Biochemist: The target is a Streptomyces protein containing a peptidase M10 metallopeptidase domain: MGGETESKGNSAVDDGEIRWTDNTAYDDARKYAISTWQYSGSKIKIVADSALTSNDVEFKDANLGTRATDPLGRYERHGSFGATDYIIFNKQKLAGASKDRLRYVALHELGHALGLCHKSDTVVSLMWKTAPSPGYEITWIPDVDKTSYKKLWG

The starting design is a 74-residue minibinder: QKWDIEYSILKVENGKLTVRVHLVRYKNGKKEEKVLFFVFPEGIITDKELKKKLEELVKELILKNPELFMPKID

Backbone model:
């Protein structure tokens, strides 16, 4: 019955940073999402992890299924302190996907890493449960999502 | 059992017009609903052109993938 509540505790943010590692073939989407979430006035740095430290998030590709109910991507939270969360691209559904499609998926999942939850389909948001139709993606940070971000991080 | 198509403009922001399309039909007394989202460049499309374009896009989805036109993301 209720929705998820946006919180710092459900994020991958540690001391004002998300440290990431790369295990995805979708490099453009990863770079785009990282850059775009660090918009003017944002507070959280999103930086590459070093080989000697624990990462907060790993970008990876996996087979998540091809059925209508299987997702384009997933944010997988591992609740143990020090555990790595995953941003997962569903390579089965994203084969041949446009650059903007891949960028949208990365933007959405990185939003979860920042602690954002799914949003109502009555506002413009990266965080819908249903992706926009192919060719008609959101590739910026909507005002609603910036508001949520500000509530969490300032 | 045709879909009733309703749309609403959610917002114009970032130079983009974002549209929500709500499809409703009744099949044996049961309500079926689908929601689609489209993002267009602002300022090039009149209300009449928008309605026509949305009808074309929805028809194409129904013809090609009638069972799978709400792509899920987790």
């Amino acid at each position: 019955m209720g929705g998820e509540t946006e919180s710092k505790g459900n994020s991958a943010v540690d001391d004002g940073e998300i440290r990431w590692t790369d295990n995805t073939a979708y490099d453009d989407a990863r770079k785009y999402a990282i850059s775009t979430w660090q918009y003017s006035g944002s507070k959280i740095k999103i930086v590459a992890d070093s080989a000697l430290t624990s990462n907060d998030v790993e970008f990876k590709d996996a087979n998540l299924g091809t059925r209508a109910t299987d997702p384009l991507g997933r944010y997988e939270r591992h609740g143990s302190f020090g555990a790595t969360d995953y941003i997962i691209f569903n390579k089965q559904k994203l084969a041949g996907a446009s650059k903007d499609r891949l960028r949208y998926v990365a933007l959405h999942e990185l939003g979860h890493a920042l602690g954002l939850c799914h949003k109502s389909d009555t506002v413009v948001s990266l965080m819908w449960k249903t992706a926009p139709s192919p060719g008609y993606e959101i590739t910026w940070i909507p005002d609603v999502d910036k508001t949520s971000y500000k509530k969490l991080w300032g | 059992q045709k879909w009733d198509i309703e749309y609403s403009i959610l917002k114009v922001e970032n130079g983009k017009l974002t549209v929500r399309v709500h499809l409703v039909r009744y099949k044996n007394g049961k309500k079926e609903e689908k929601v689609l989202f489209f993002v267009f460049p602002e300022g090039i499309i009149t209300d009449k052109e928008l309605k026509k374009k949305l009808e074309e896009l929805v028809k194409e989805l129904i013809l090609k993938n009638p069972e799978l036109f709400m792509p899920k993301i987790d």

Where do they meet?

Structural biologist: The binder's three strands lie against a target surface including Asp121, Val124, Trp128, Tyr136 and Trp140. Its tail, residues 71 to 74, runs between target Leu72–Gly73 and Lys129–Ala131, reaching His108 of the target's zinc-binding motif. All structures and binding outcomes here are computed predictions, not measurements.

Biochemist: Is the E13Q, F37Y, L68F variant a weaker or stronger partner than the start, our first incumbent?

Structural biologist: Much weaker, the prediction says. Originally, binder Glu13 hydrogen-bonds to target Trp140, binder Phe37 rests against target Trp128 and Pro132, and binder Leu68 has no lasting contact. The variant cannot be placed reliably, so the cause is unresolved.

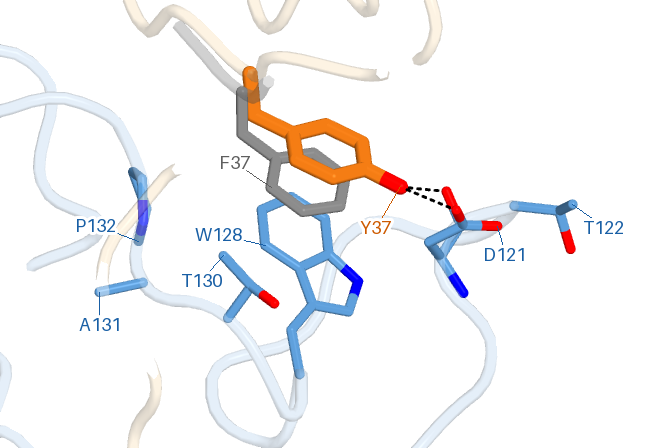
F37Y, with the old side chain gray, the new one orange, and target residues including Asp121, Trp128 and Pro132 blue. The close-ups each come from a single predicted structure, whose polar contacts are dashed; the description keeps to bonds found in a majority of the models.

Biochemist: Tighter or looser binding after L10F, E13S and N14Y?

Structural biologist: Far looser, as modelled, with no dependable arrangement. The incumbent's Leu10 fits against target Thr122, Val124 and Trp128, while its Glu13 and Asn14 meet target Trp140. Two new rings might crowd these patches, and serine has less reach than glutamate.

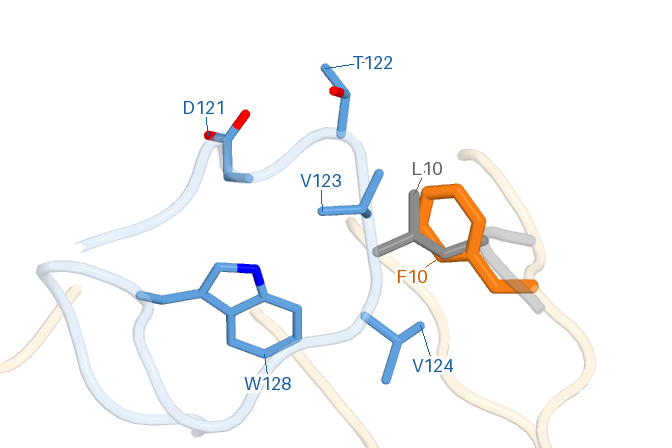
L10F beside target Thr122, Val124 and Trp128.

Biochemist: Following E67Q and D74F, how does the binder compare with the incumbent?

Structural biologist: It is predicted to bind far worse, and its placement is uncertain. Binder Glu67 has no steady partner, but the terminal Asp74 forms a salt bridge with target Arg74. Phenylalanine cannot supply that charge, making it the likelier culprit.

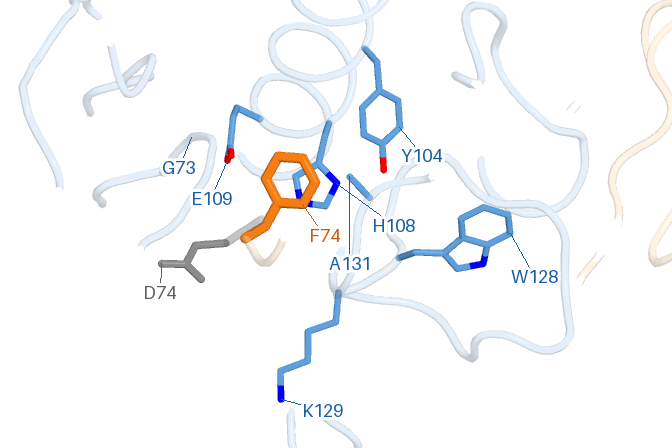
D74F near target Gly73, Tyr104 and His108.

Biochemist: Is binding preserved with E13R, K72E and D74L?

Structural biologist: No, predicted binding drops sharply, leaving no trustworthy complex. Binder position 74 again loses the acidic side chain that pairs with target Arg74. The other substitutions reverse charges beside target Trp140 and Thr69, so blame may be shared.

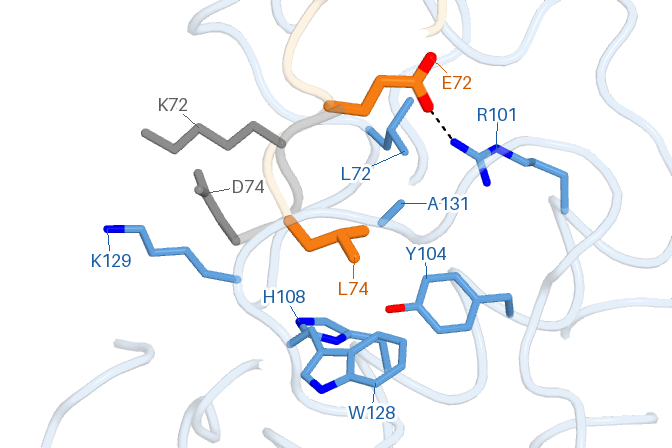
D74L and K72E with target Leu72, Arg101 and His108.

Biochemist: Do T18V and M70L make a weaker or stronger partner?

Structural biologist: Stronger, by prediction, and both carry forward. On the binder's second strand, Thr18 touches target Val124; valine reaches target Trp140 too. Exchanging a hydroxyl for a methyl plausibly suits this nonpolar patch. Binder Leu70 also settles against target Thr130, which methionine only grazes, so credit remains undivided.

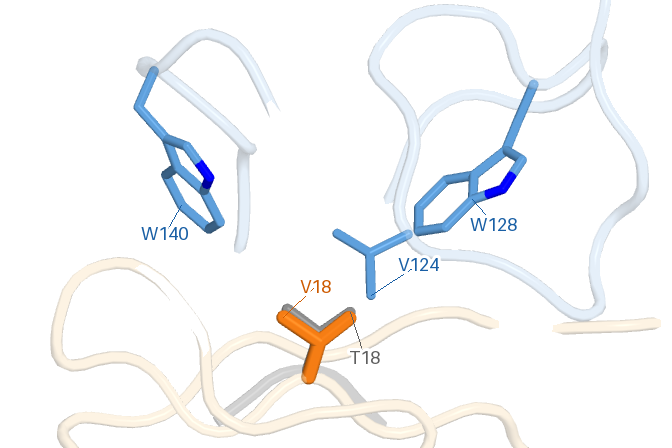
T18V among target Val124, Trp128 and Trp140.

Biochemist: Tighter or looser after L10E, F37K and F38Y?

Structural biologist: Much looser in the model, without a reliable placement. Binder Leu10 normally covers target Val124, and binder Phe37 target Trp128; burying charges there could be costly. The new tyrosine also adds a hydroxyl to a ring that adjoins target Tyr136.

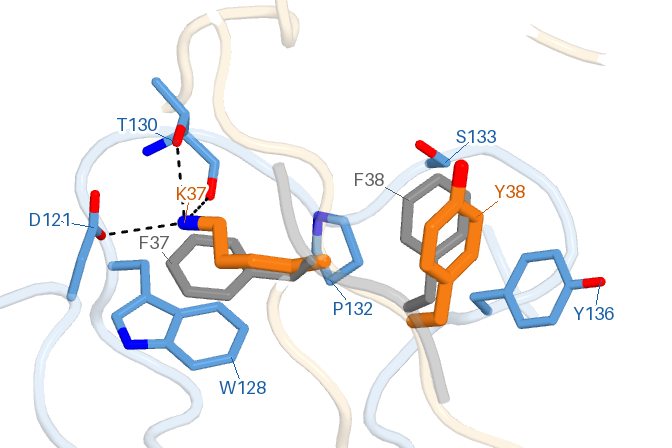
F37K and F38Y with target Trp128, Pro132 and Tyr136.

Biochemist: How does I73V compare with the incumbent?

Structural biologist: It is expected to bind comparably, so Ile73 stays. The shorter tail residue loses target Tyr104 and Val105, but keeps its backbone bond to target Lys129 and adds backbone hydrogen bonds to target His108 and His118. Those may offset the lost packing.

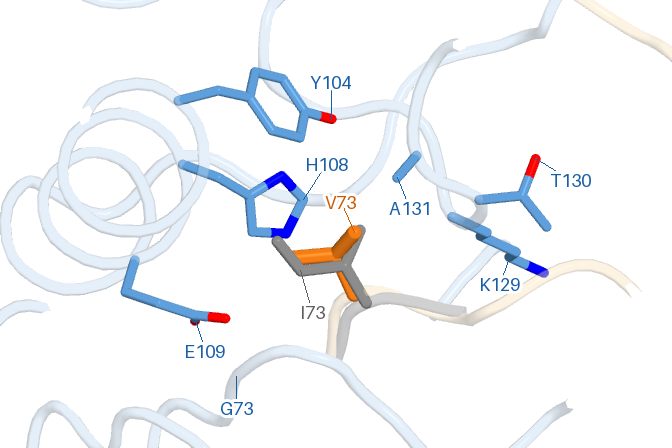
I73V near target Tyr104, His108 and Lys129.

Biochemist: Is binding preserved with L70A?

Structural biologist: Preserved and improved, computationally, giving a new incumbent. Alanine only brushes target Thr130, where leucine leans on it. Binder Phe37 regains contact with that threonine, and binder Val39 recovers a backbone bond to target Tyr136. A small loop residue may let the third strand seat better.

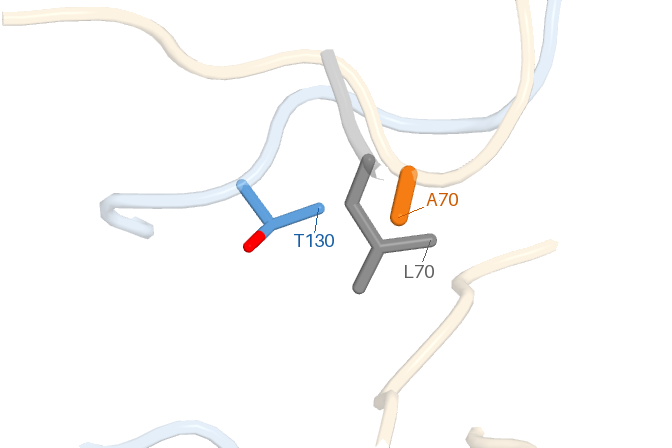
L70A beside target Thr130.

Biochemist: Is the N14S, A70Y, P71R variant weaker or stronger?

Structural biologist: Far weaker, as predicted structures go. Binder Ser14 still touches target Trp140, and binder Tyr70 reaches target Ala68, but binder Arg71 brings positive charge near target Arg101. Binder Val39 also loses its recovered backbone bond. Repulsion and loop bulk could both contribute.

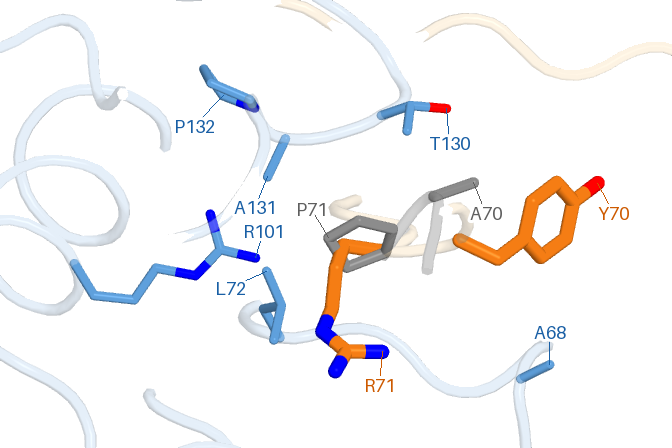
P71R and A70Y with target Ala68, Arg101 and Thr130.

Biochemist: Tighter or looser after V18T, F37K and F38Y?

Structural biologist: Looser, by prediction. Binder Thr18 gives up target Trp140. Binder Lys37 retains packing against target Trp128 and hydrogen-bonds to target Thr130, while binder Tyr38 keeps phenylalanine's partners. Since this pair can be accommodated, L10E looks more suspect in the earlier round containing them.

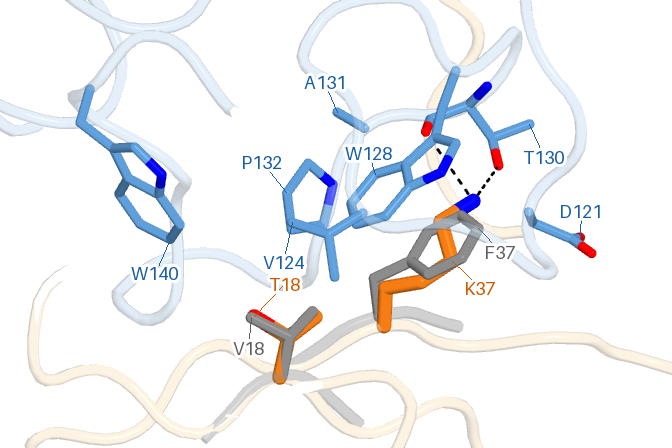
F37K and V18T with target Val124, Trp128, Thr130 and Trp140.

Biochemist: Following L10I, V18D and L68E, how does binding compare?

Structural biologist: It is computed to be far worse, with no convincing complex. The incumbent's Val18 sits among target Val124, Trp128 and Trp140, probably a poor home for aspartate. Binder Leu10 shares that patch and binder Leu68 touches target Pro134, so their replacements may matter too.

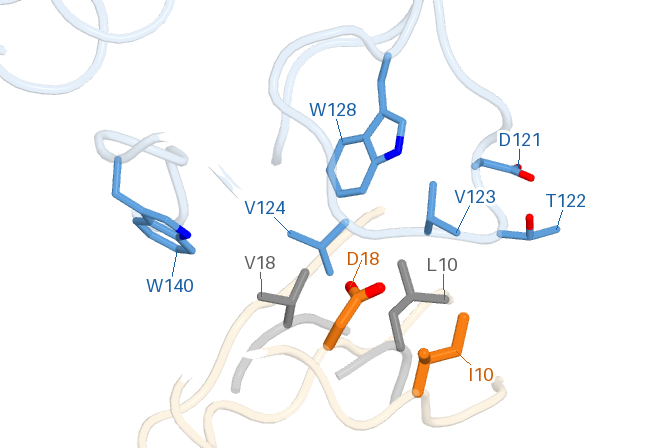
L10I and V18D with target Val124, Trp128 and Trp140.

Biochemist: Is binding preserved with R20G and K72R?

Structural biologist: No, it is predicted to fall. Glycine removes binder Arg20's salt bridge and hydrogen bond to target Asp121, and may loosen the second strand. Binder Arg72 keeps the backbone bond to target Leu72 and adds a hydrogen bond to target Thr69, apparently without compensating.

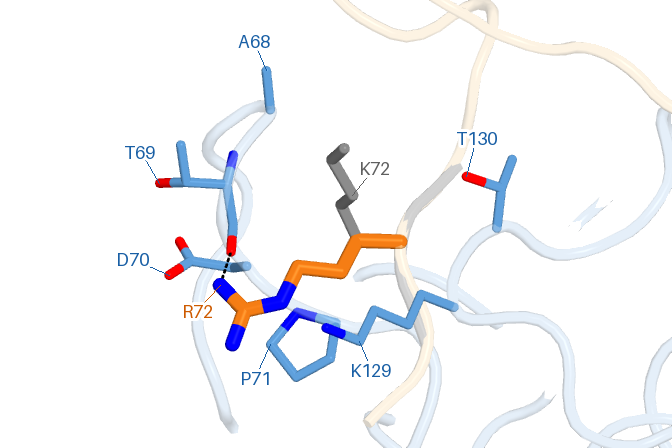
K72R near target Thr69, Asp70 and Pro71.

Biochemist: Weaker or stronger with K16L, F38K and D74Y?

Structural biologist: Much weaker in the prediction, and the geometry is unresolved. In the incumbent, these positions meet target Trp140, Tyr136 and Arg74, respectively. Losing an aromatic contact and the terminal salt bridge could both hurt.

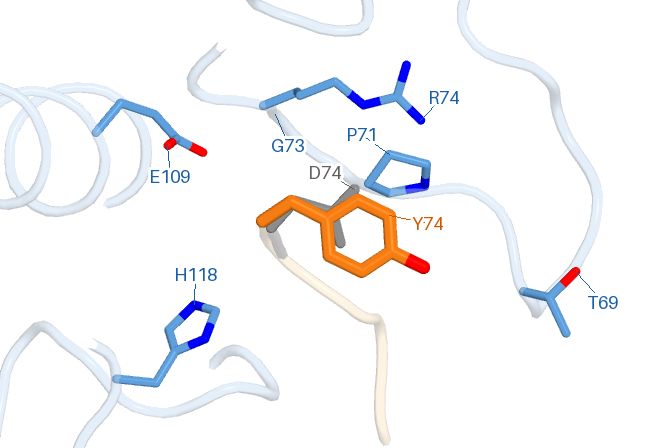
D74Y near target Pro71, Gly73 and Arg74.

Biochemist: Tighter or looser after S8K, F69L and P71Q?

Structural biologist: Tighter, as modelled, and all three join the incumbent. Binder Gln71 keeps proline's contacts with target Leu72 and the Ala131 backbone, adding a hydrogen bond to target Arg101. A neutral acceptor plausibly suits that positive neighbour. Binder positions 8 and 69 make no steady contact before or after, but could help indirectly.

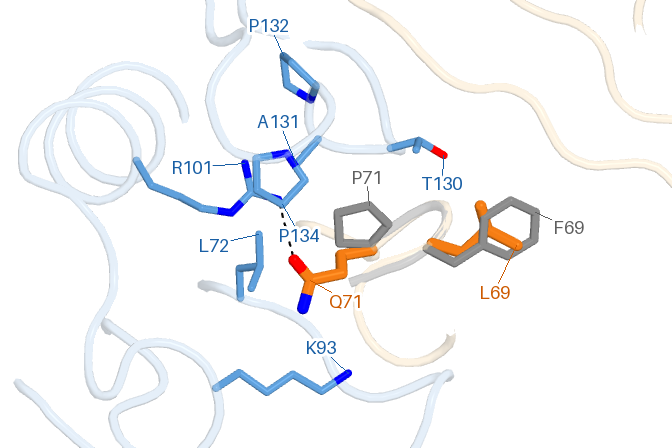
P71Q and F69L with target Leu72, Arg101 and Ala131.

Biochemist: Following I73Y, how does the binder compare?

Structural biologist: Its predicted binding is far worse. Binder Ile73 nestles against target Tyr104, Val105 and His108, whereas tyrosine holds no stable contact. Binder Asp74 and Val39 lose backbone bonds too. The ring is probably too large for this pocket.

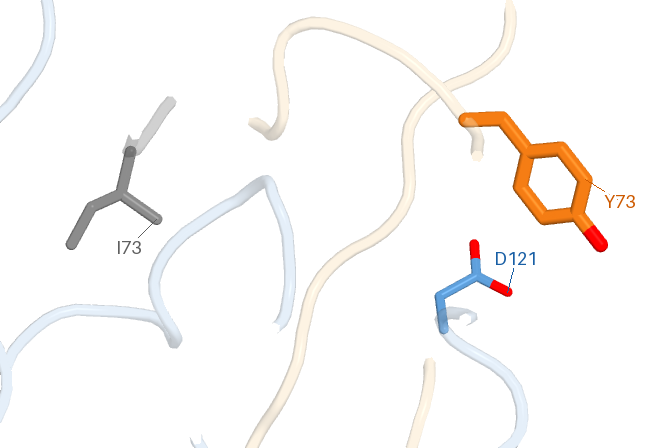
I73Y with target Asp121, the old binder overlaid on the new pose.

Biochemist: Is binding preserved with L10M, E13Q and F37V?

Structural biologist: No, it is greatly reduced in the model. Binder Met10 adds target Val123, but binder Gln13 loses target Asp143, and binder Val37 no longer reaches target Asp121 or Thr130. The lost contacts may outweigh any relief from removing an acid near target Asp143.

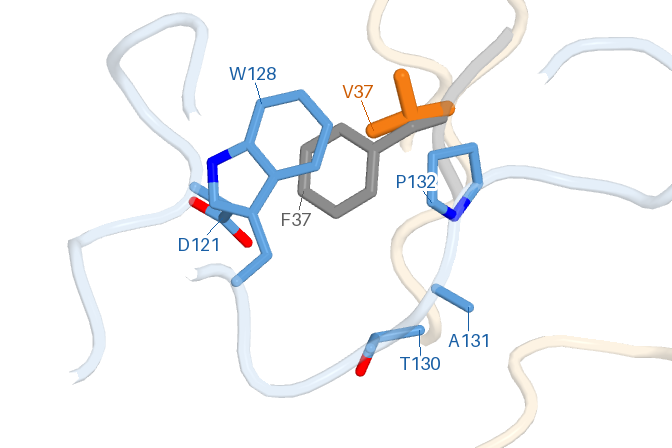
F37V with target Asp121, Trp128 and Thr130.

Biochemist: Is K11R a weaker or stronger partner?

Structural biologist: Neither, by prediction, so Lys11 stays. Both side chains bridge from the binder's first strand to target Asp143, suggesting that charge matters more than shape here.

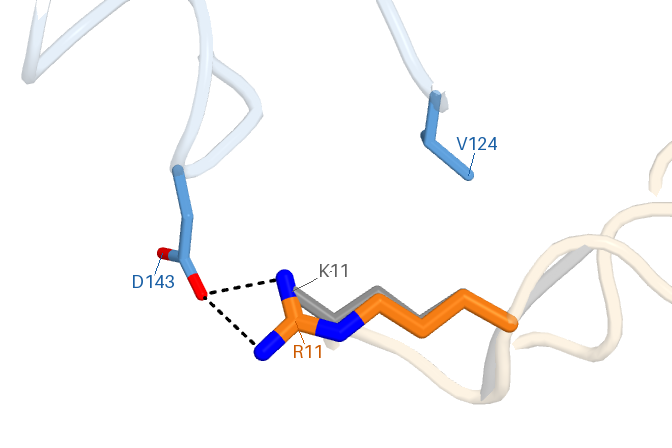
K11R with target Val124 and Asp143.

Biochemist: Tighter or looser after V18G?

Structural biologist: Far looser, computationally. Of binder Val18's three target partners, glycine loses Trp128 and Trp140 and scarcely reaches Val124. This lone substitution suggests that the patch needs filling, although glycine may also destabilize the strand.

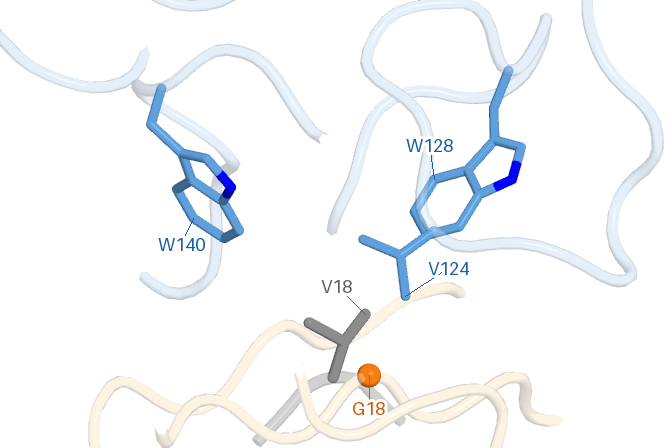
V18G among target Val124, Trp128 and Trp140.

Biochemist: How does F37H compare with the incumbent?

Structural biologist: Predicted binding is comparable, and Phe37 stays. Histidine loses target Thr130 but still lies against target Asp121, Trp128 and Pro132, adding a hydrogen bond to that aspartate's backbone. Another compact ring seems able to do the job.

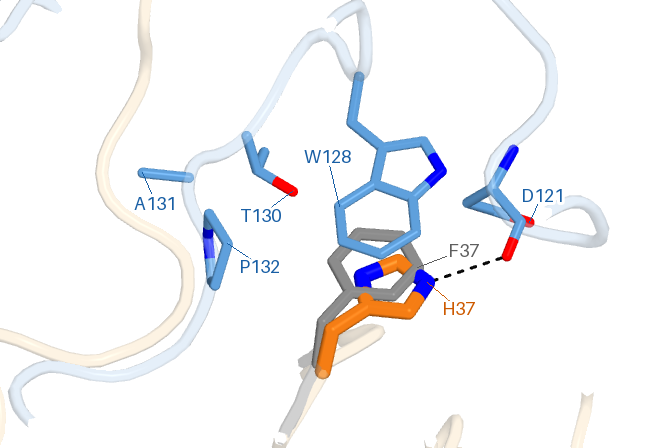
F37H with target Asp121, Trp128 and Pro132.

Biochemist: Which design is best overall?

Structural biologist: The one carrying S8K, T18V, F69L, M70A and P71Q, predicted to bind far better than the start, with a confidently modelled interface: QKWDIEYKILKVENGKLVVRVHLVRYKNGKKEEKVLFFVFPEGIITDKELKKKLEELVKELILKNPELLAQKID

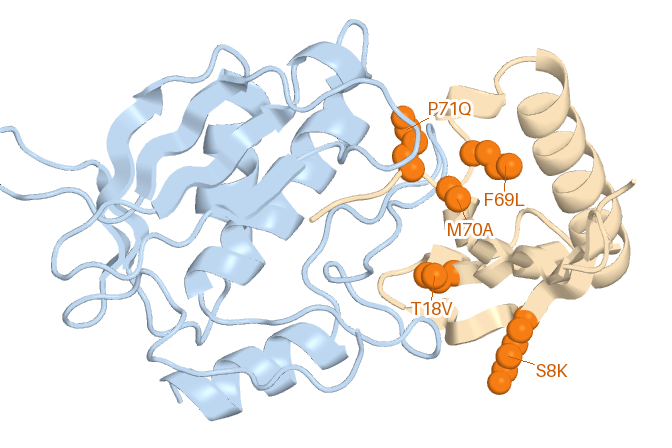
The final complex, target pale blue and binder pale orange, with side chains differing from the start as orange spheres.

Biochemist: What does this target want from a binder?

Structural biologist: The predictions favor fitted nonpolar side chains: binder Val18 against target Val124, Trp128 and Trp140, with binder Leu10 alongside, and isoleucine or valine at binder position 73 by target His108. Binder position 37 takes phenylalanine or histidine. Backbone hydrogen bonds secure the third strand and tail, and alanine is preferred to leucine at binder position 70.

Around these, they favor complementary polar groups: binder Lys11 or Arg11 for target Asp143, binder Arg20 for target Asp121, binder Asp74 for target Arg74, binder Glu13 for target Trp140, and binder Gln71 for target Arg101. Except at position 11, that evidence comes from combined substitutions.

The clearest things to avoid in the binder are glycine at 18 and tyrosine at 73. More tentatively, the predictions disfavor acids at 10 or 18, positive charge at 71, and hydrophobic replacements for Asp74.